User: The target is an acyl-CoA thioester hydrolase from Pantoea.

Target sequence: MFSKSYAVDPQHIDFQGVMDGLFYPFYFEWARHAYFSEEFGINLDQLFELGHMYVVLEYRMKFKKSVHRNETVVITCHVEKHEKPTRVNVVQKMFVDGVIAAEGNFVCTCMIKGRPSIPQVIKNLI

Starting minibinder: DEEYEYSAEGLFSEEYMELLRRAFARARRYLRRRGLEDIEVTVRPFYRNGRLLMLEITIEARGRRVTVRAYYD

A model of the two together, with the target as the first chain:
Amino acid sequence: MFSKSYAVDPQHIDFQGVMDGLFYPFYFEWARHAYFSEEFGINLDQLFELGHMYVVLEYRMKFKKSVHRNETVVITCHVEKHEKPTRVNVVQKMFVDGVIAAEGNFVCTCMIKGRPSIPQVIKNLI
Amino acid sequence: DEEYEYSAEGLFSEEYMELLRRAFARARRYLRRRGLEDIEVTVRPFYRNGRLLMLEITIEARGRRVTVRAYYD
Repeated sequence: MFSKSYAVDPQHIDFQGVMDGLFYPFYFEWARHAYFSEEFGINLDQLFELGHMYVVLEYRMKFKKSVHRNETVVITCHVEKHEKPTRVNVVQKMFVDGVIAAEGNFVCTCMIKGRPSIPQVIKNLI
Repeated sequence: DEEYEYSAEGLFSEEYMELLRRAFARARRYLRRRGLEDIEVTVRPFYRNGRLLMLEITIEARGRRVTVRAYYD
């Protein structure tokens, strides 16, 4: 399963040493962008240069345990079929020391000339 | 919606961050919680012409559910 590790940025931690929920989506996003690039060869900067736009239409997060200063998060990624054929679910889990801290489900599409689409490489997997 | 709105992924814009910050603060106050454990959050950003107009945020904890809409203009 695809995964990425990130040291917790001290700027995301409050004075009690706990990550603010505001910043969890940043870590998920970093891992998700790496996932697209490394697993599917999808580079968002290159898509933008072609006039294609990657879009997150909505997301859901479940917070299970606090993330603390000086910890490292491991974020897993995989894709699942969405009800609408022009969308994909990117399912992500965040772990600290092998214990789940949060879950995220990101509903994504790619806008090509104003029309939503899913890259064929992703369609083939779901 | 007949057409999808353009946006970069909006997680780094100041407008998105401000709306998200307000929503989380309101949710924690409403649910009388200091931490985020056992909370589910659904965020639906709405864009038009690449501009963030609104975040719809639903938060569920301890069998309670609240939906907040935060507008930026």

Reply: The structures here are computed, and each outcome reflects a prediction about the interface rather than a measured affinity.

User: What happens with L to N at position 20 and L to S at position 36 of the binder?

Reply: Predicted affinity is lower. In the parent sequence, L20 on the first helix rests against target L22, and L36 in a loop meets target F63. The variant has no reliable modelled placement, plausibly because polar side chains replace two hydrophobic contacts. Both leucines stay.

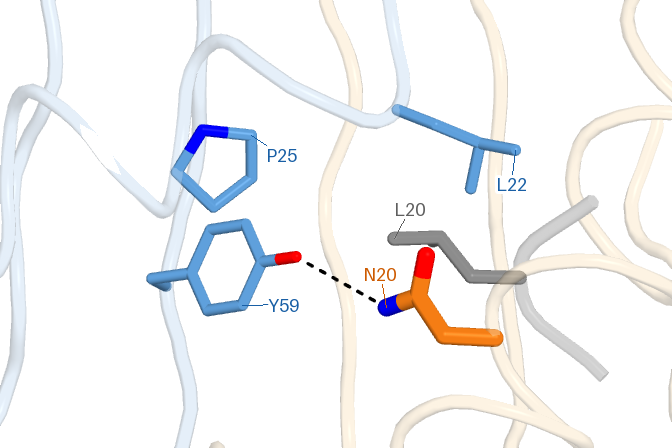
L to N at position 20 near target L22, P25 and Y59, with the old side chain gray, the new one orange and target residues blue. Each close-up shows one of several predicted models, with close polar atoms joined by dashes; the discussion ignores those that don't recur across predictions.

User: What about E to I at position 3 and P to V at position 45?

Reply: This variant has higher predicted affinity and becomes the parent sequence. Position 3 makes no lasting target contact with either residue. On the binder's second strand, V45 keeps proline's contact with target L57 and adds a backbone hydrogen bond to it. Valine has the backbone NH that proline lacks, so it may extend the pairing between binder and target strands.

The binder also shifts: its Y47 reaches target L57, its E9 loses a hydrogen bond to target H33, and its F24 leaves target L22. Neither substitution can take sole credit.

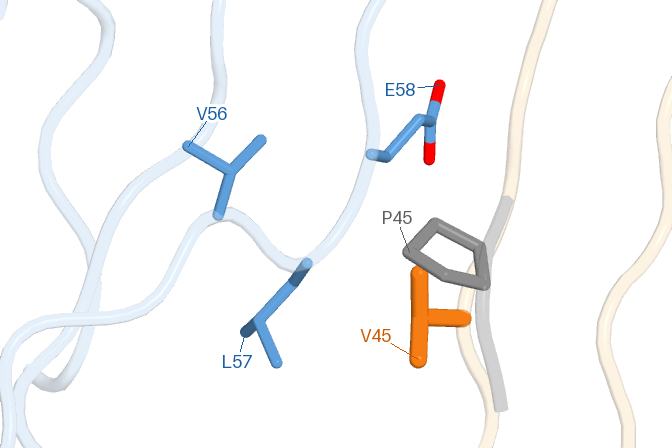
P to V at position 45 beside target V56, L57 and E58.

User: And E to K at position 9 with E to S at position 40?

Reply: Predicted affinity rises, and both substitutions carry forward. Loop position 9 has no persistent target contact before or after. On the second strand, E40 forms a salt bridge with target R60, whereas S40 only grazes target M61 and K62. That bridge appears dispensable, but the contacts don't explain the gain.

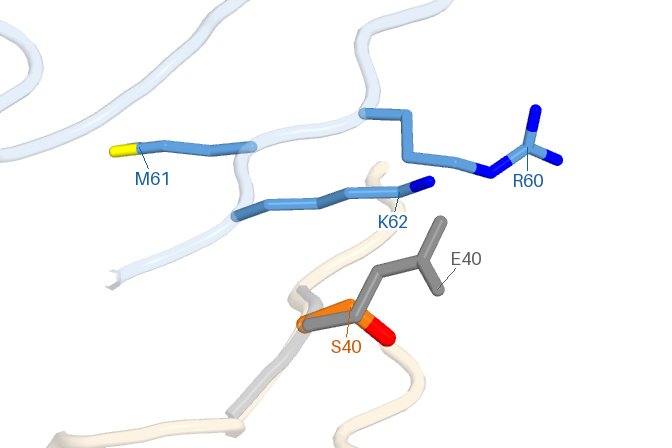
E to S at position 40 near target R60, M61 and K62.

User: How does F to Y at position 24 fare with L to Y at position 36?

Reply: The pair lowers predicted affinity, so the parent sequence stands. On the first helix, F24 touches target G21 and F63; Y24 hydrogen-bonds to the G21 backbone and reaches L22, but loses F63. Binder Y36 keeps target G21 and F63 while trading target Y24 for D20. The new hydrogen bond may not make up for the lost aromatic contacts.

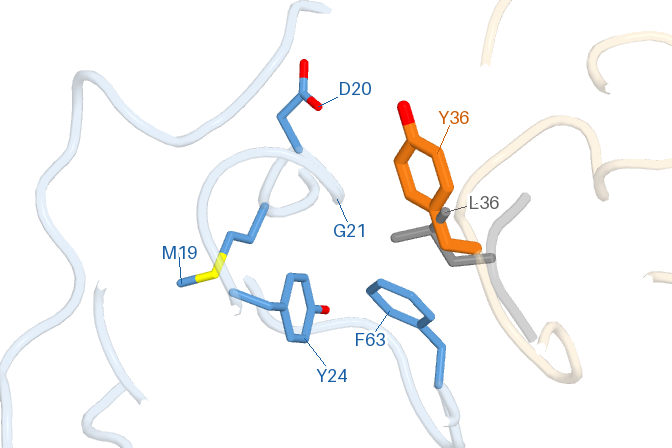
L to Y at position 36 among target M19, D20, G21, Y24 and F63.

User: What do L to K at position 20 and R to L at position 21 do?

Reply: Predicted affinity is much lower, and neither is kept. Both original helix residues lie against target L22, and the variant has no dependable binding position. Lysine's charge may suit that hydrophobic spot poorly, although losing arginine's long side chain could also matter.

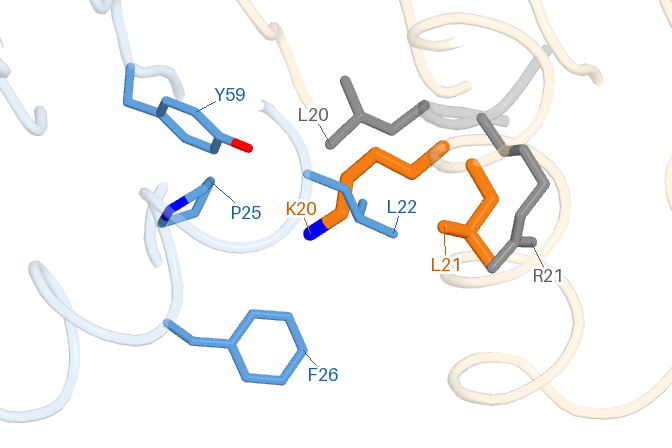
L to K at position 20 and R to L at position 21 near target L22, P25, F26 and Y59.

User: What about G to P at position 10 and L to F at position 36?

Reply: They give far lower predicted affinity and are dropped. Binder L36 touches target G21, Y24 and F63, while F36 retains only F63, suggesting a poorer fit for the rigid ring. Position 10 makes no regular target contact either way, but proline could restrict a loop that glycine leaves flexible.

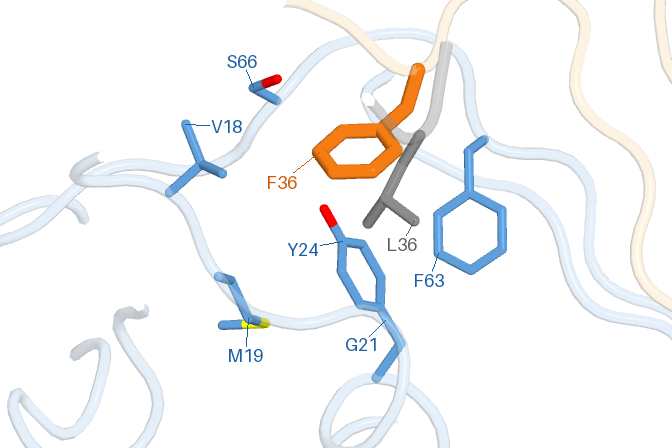
L to F at position 36 with target V18, M19, G21, Y24, F63 and S66.

User: And F to W at position 12 with L to V at position 36?

Reply: Predicted affinity falls sharply, leaving the parent sequence unchanged. Valine is hydrophobic but shorter than leucine, and seems unable to reach: the contacts with target G21, Y24 and F63 all disappear. Helix position 12 has no sustained target contact with either ring, so any effect there is probably indirect.

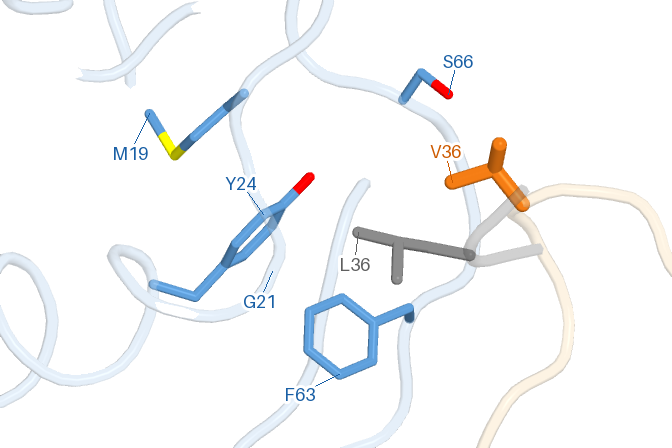
L to V at position 36 near target M19, G21, Y24, F63 and S66.

User: How about R to T at position 34 and L to W at position 36?

Reply: Predicted affinity is far lower, so both are set aside. In this loop, R34 only brushes target F15 and Q16, while T34 settles against Q16. Binder W36 keeps target G21 and F63, adds D20, and forms hydrogen bonds with the M19 backbone and, through its own backbone, with S66. It loses target Y24, however, and the added contacts may come with an awkward fit.

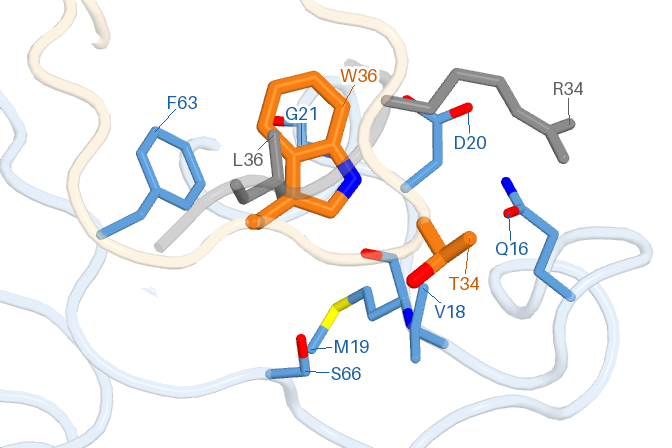
L to W at position 36 and R to T at position 34 with target Q16, V18, M19, D20, G21, F63 and S66.

User: What follows from F to S at position 24 and I to Y at position 39?

Reply: A large drop in predicted affinity follows, and the parent sequence stays. Binder F24 and I39 both touch target F63, with F24 also meeting G21 and I39 pairing with the F63 backbone. The variant cannot be placed with confidence. Serine may leave a hydrophobic gap, and tyrosine may crowd the strand.

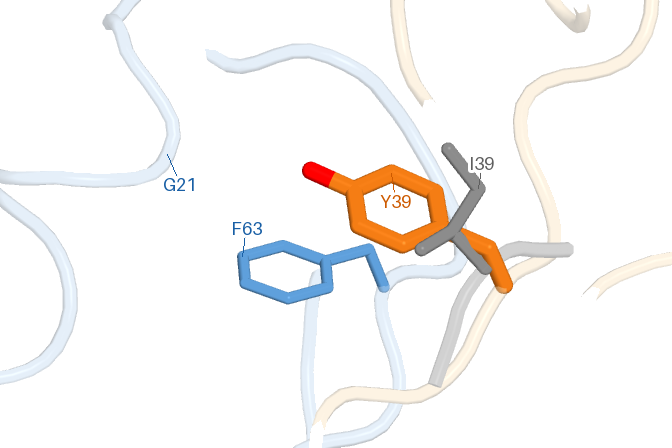
I to Y at position 39 near target G21 and F63.

User: What does S to V at position 13 do?

Reply: Predicted affinity is higher, and V13 joins the parent sequence. Neither residue at this first-helix position holds a target contact, so the contacts offer no explanation. An effect on the binder's own packing is possible.

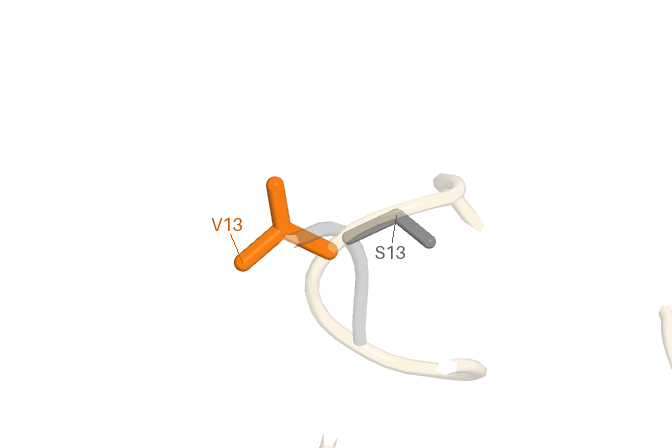
S to V at position 13, with no target residue close enough to draw.

User: And L to M at position 20 with R to I at position 21?

Reply: This variant is rejected, with much lower predicted affinity. Both positions still touch target L22, so the contacts don't account for the loss. Flexible methionine or branched isoleucine, which is less suited to a helix, might alter the fit.

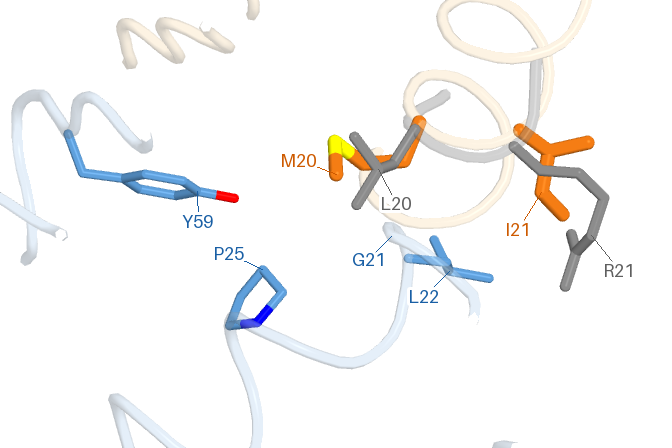
L to M at position 20 and R to I at position 21 near target G21, L22, P25 and Y59.

User: What about D to E at position 38 and E to T at position 60?

Reply: Predicted affinity goes down, and neither carries forward. Position 38 keeps its charge and its backbone hydrogen bond to target F63. Binder position 60, on the third strand, has no consistent target contact before or after, leaving the decline unexplained.

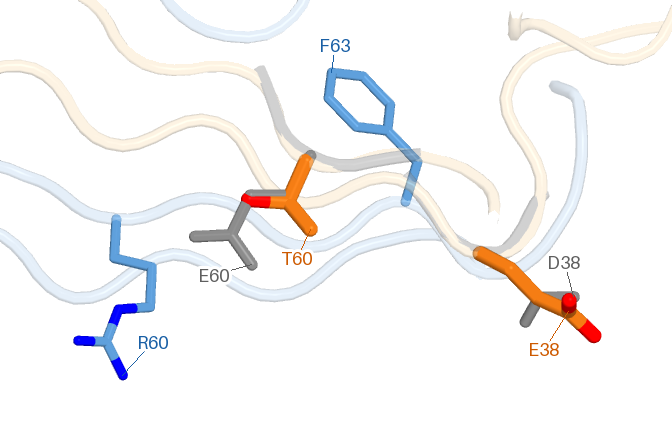
D to E at position 38 and E to T at position 60 with target R60 and F63.

User: How do F to I at position 24 and V to I at position 43 fare?

Reply: Predicted affinity is far lower, and the parent sequence holds. There, F24 lies against target G21, while V43 touches target Y59 and pairs with its backbone. The variant finds no convincing placement. Both substitutions preserve hydrophobicity, which suggests that shape matters at one or both positions.

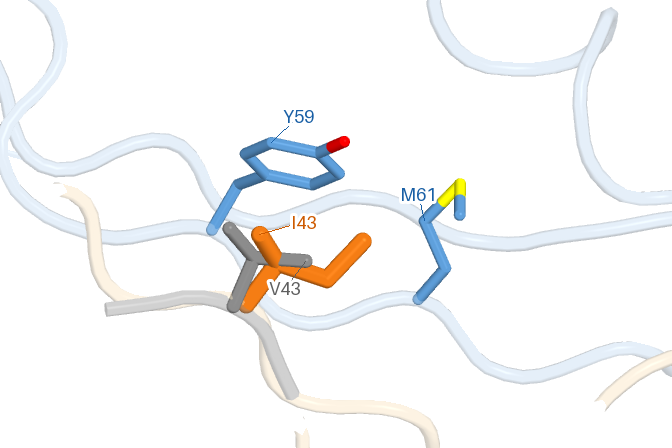
V to I at position 43 beside target Y59 and M61.

User: What happens with L to P at position 20?

Reply: This substitution lowers predicted affinity greatly and is discarded. Leucine's contact with target L22 gives way to an uncertain binding position. Proline cannot donate a helical backbone hydrogen bond, so it probably distorts the helix that faces this patch.

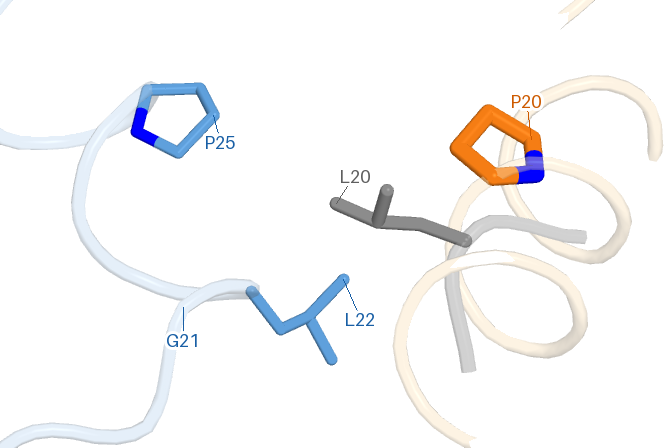
L to P at position 20 near target G21, L22 and P25.

User: And M to F at position 17 with L to F at position 36?

Reply: Predicted affinity drops steeply, so neither is adopted. Helix position 17 touches target F26 with either residue. Binder F36 keeps target F63 and gains D20 and G21, but loses Y24. Every replacement of L36 with a reliable placement has lost that tyrosine contact, hinting that it matters, though each comes with a second substitution.

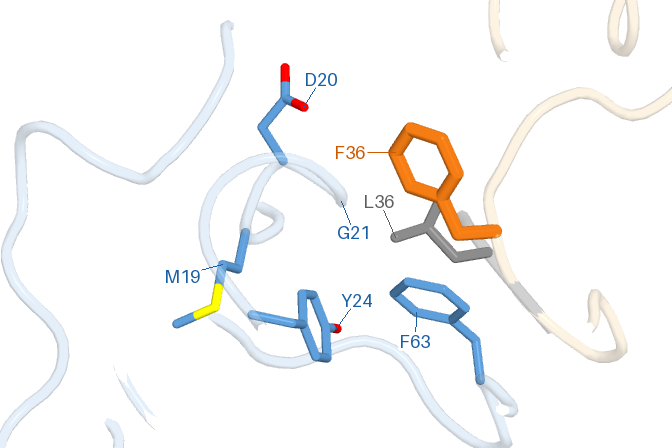
L to F at position 36 among target M19, D20, G21, Y24 and F63.

User: What about L to Y at position 20 and V to I at position 45?

Reply: Predicted affinity is essentially unchanged, and the parent sequence is retained. Binder Y20 keeps target L22, adds G21 and hydrogen-bonds to both backbones, while binder F24 loses G21. Binder I45 preserves the backbone bond to target L57 but loses the packing against it. Gains and losses may cancel, and position 20 appears able to accept a ring.

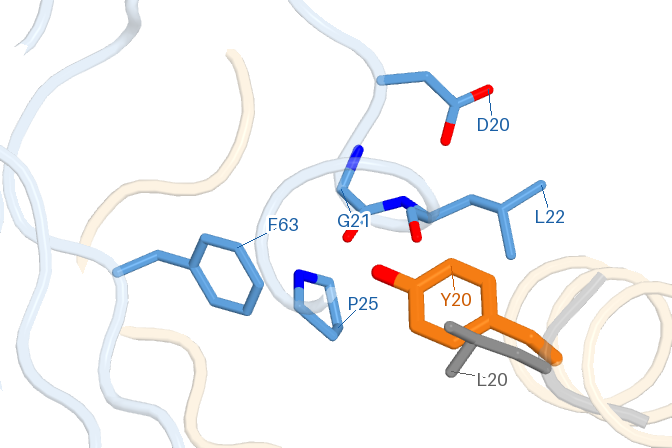
L to Y at position 20 with target D20, G21, L22, P25 and F63.

User: How does D to G at position 38 fare with Y to L at position 47?

Reply: The variant has higher predicted affinity and becomes the parent sequence. Binder G38 keeps the backbone hydrogen bond to target F63, which requires no side chain. Farther along that strand, Y47 rests against target V55 and L57, whereas L47 only skims them. Meanwhile, binder F24 regains target L22. The helix may sit better, but the two substitutions' effects cannot be separated.

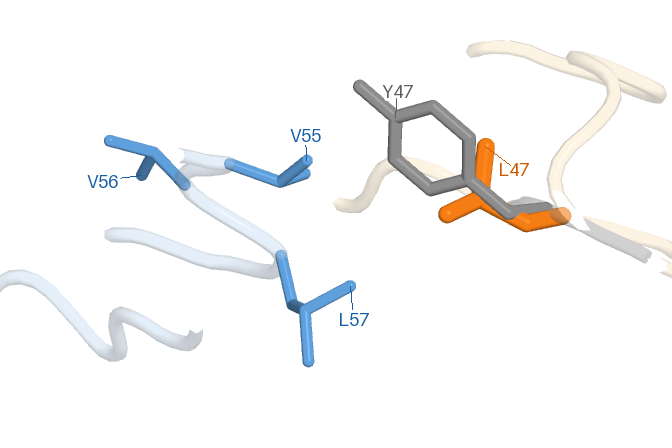
Y to L at position 47 near target V55, V56 and L57.

User: Which design is best overall?

Reply: That variant is, with a confidently modelled interface and far higher predicted affinity than the start. It carries I3, K9, V13, G38, S40, V45 and L47.

Final sequence: DEIYEYSAKGLFVEEYMELLRRAFARARRYLRRRGLEGISVTVRVFLRNGRLLMLEITIEARGRRVTVRAYYD

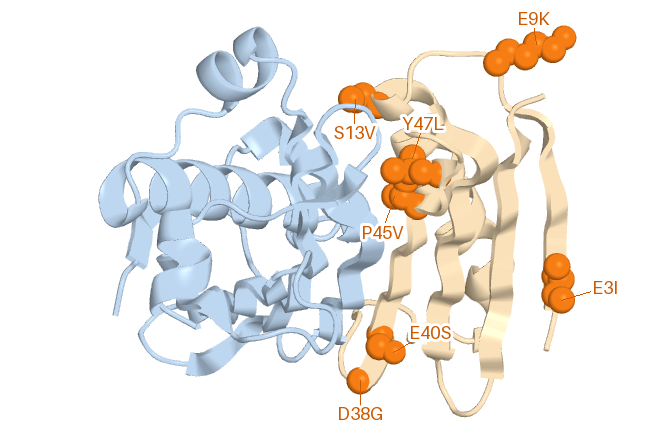
The final complex, with the target pale blue, the binder pale orange and side chains that differ from the start as orange spheres.

User: What does this target want from a binder?

Reply: The predictions favor a strand that pairs with the target's backbone: binder G38 and I39 with F63, V41 with M61, V43 with Y59, and V45 with L57. Branched hydrophobic side chains suit 39, 41, 43 and 45, with valine's free NH an apparent advantage over proline at 45. Binder R44 and E60 form salt bridges with target E58 and R60 respectively, while an acid at 38 or 40 seems unnecessary.

Alongside the strand, they favor a helix covering the target's hydrophobic patch. Binder Y16 hydrogen-bonds to target Y59, M17 meets F26, L20 and R21 lie against L22, and F24 covers G21 and L22. In the loop, leucine at 36 spans target Y24 and F63.

The predictions argue against proline at 20 and, less certainly because the substitutions come in pairs, against asparagine or lysine there, bulkier residues at 39 or 43, and replacing R21, F24 or L36. At these positions, a fitting shape appears to matter more than extra bulk or added hydrogen bonds.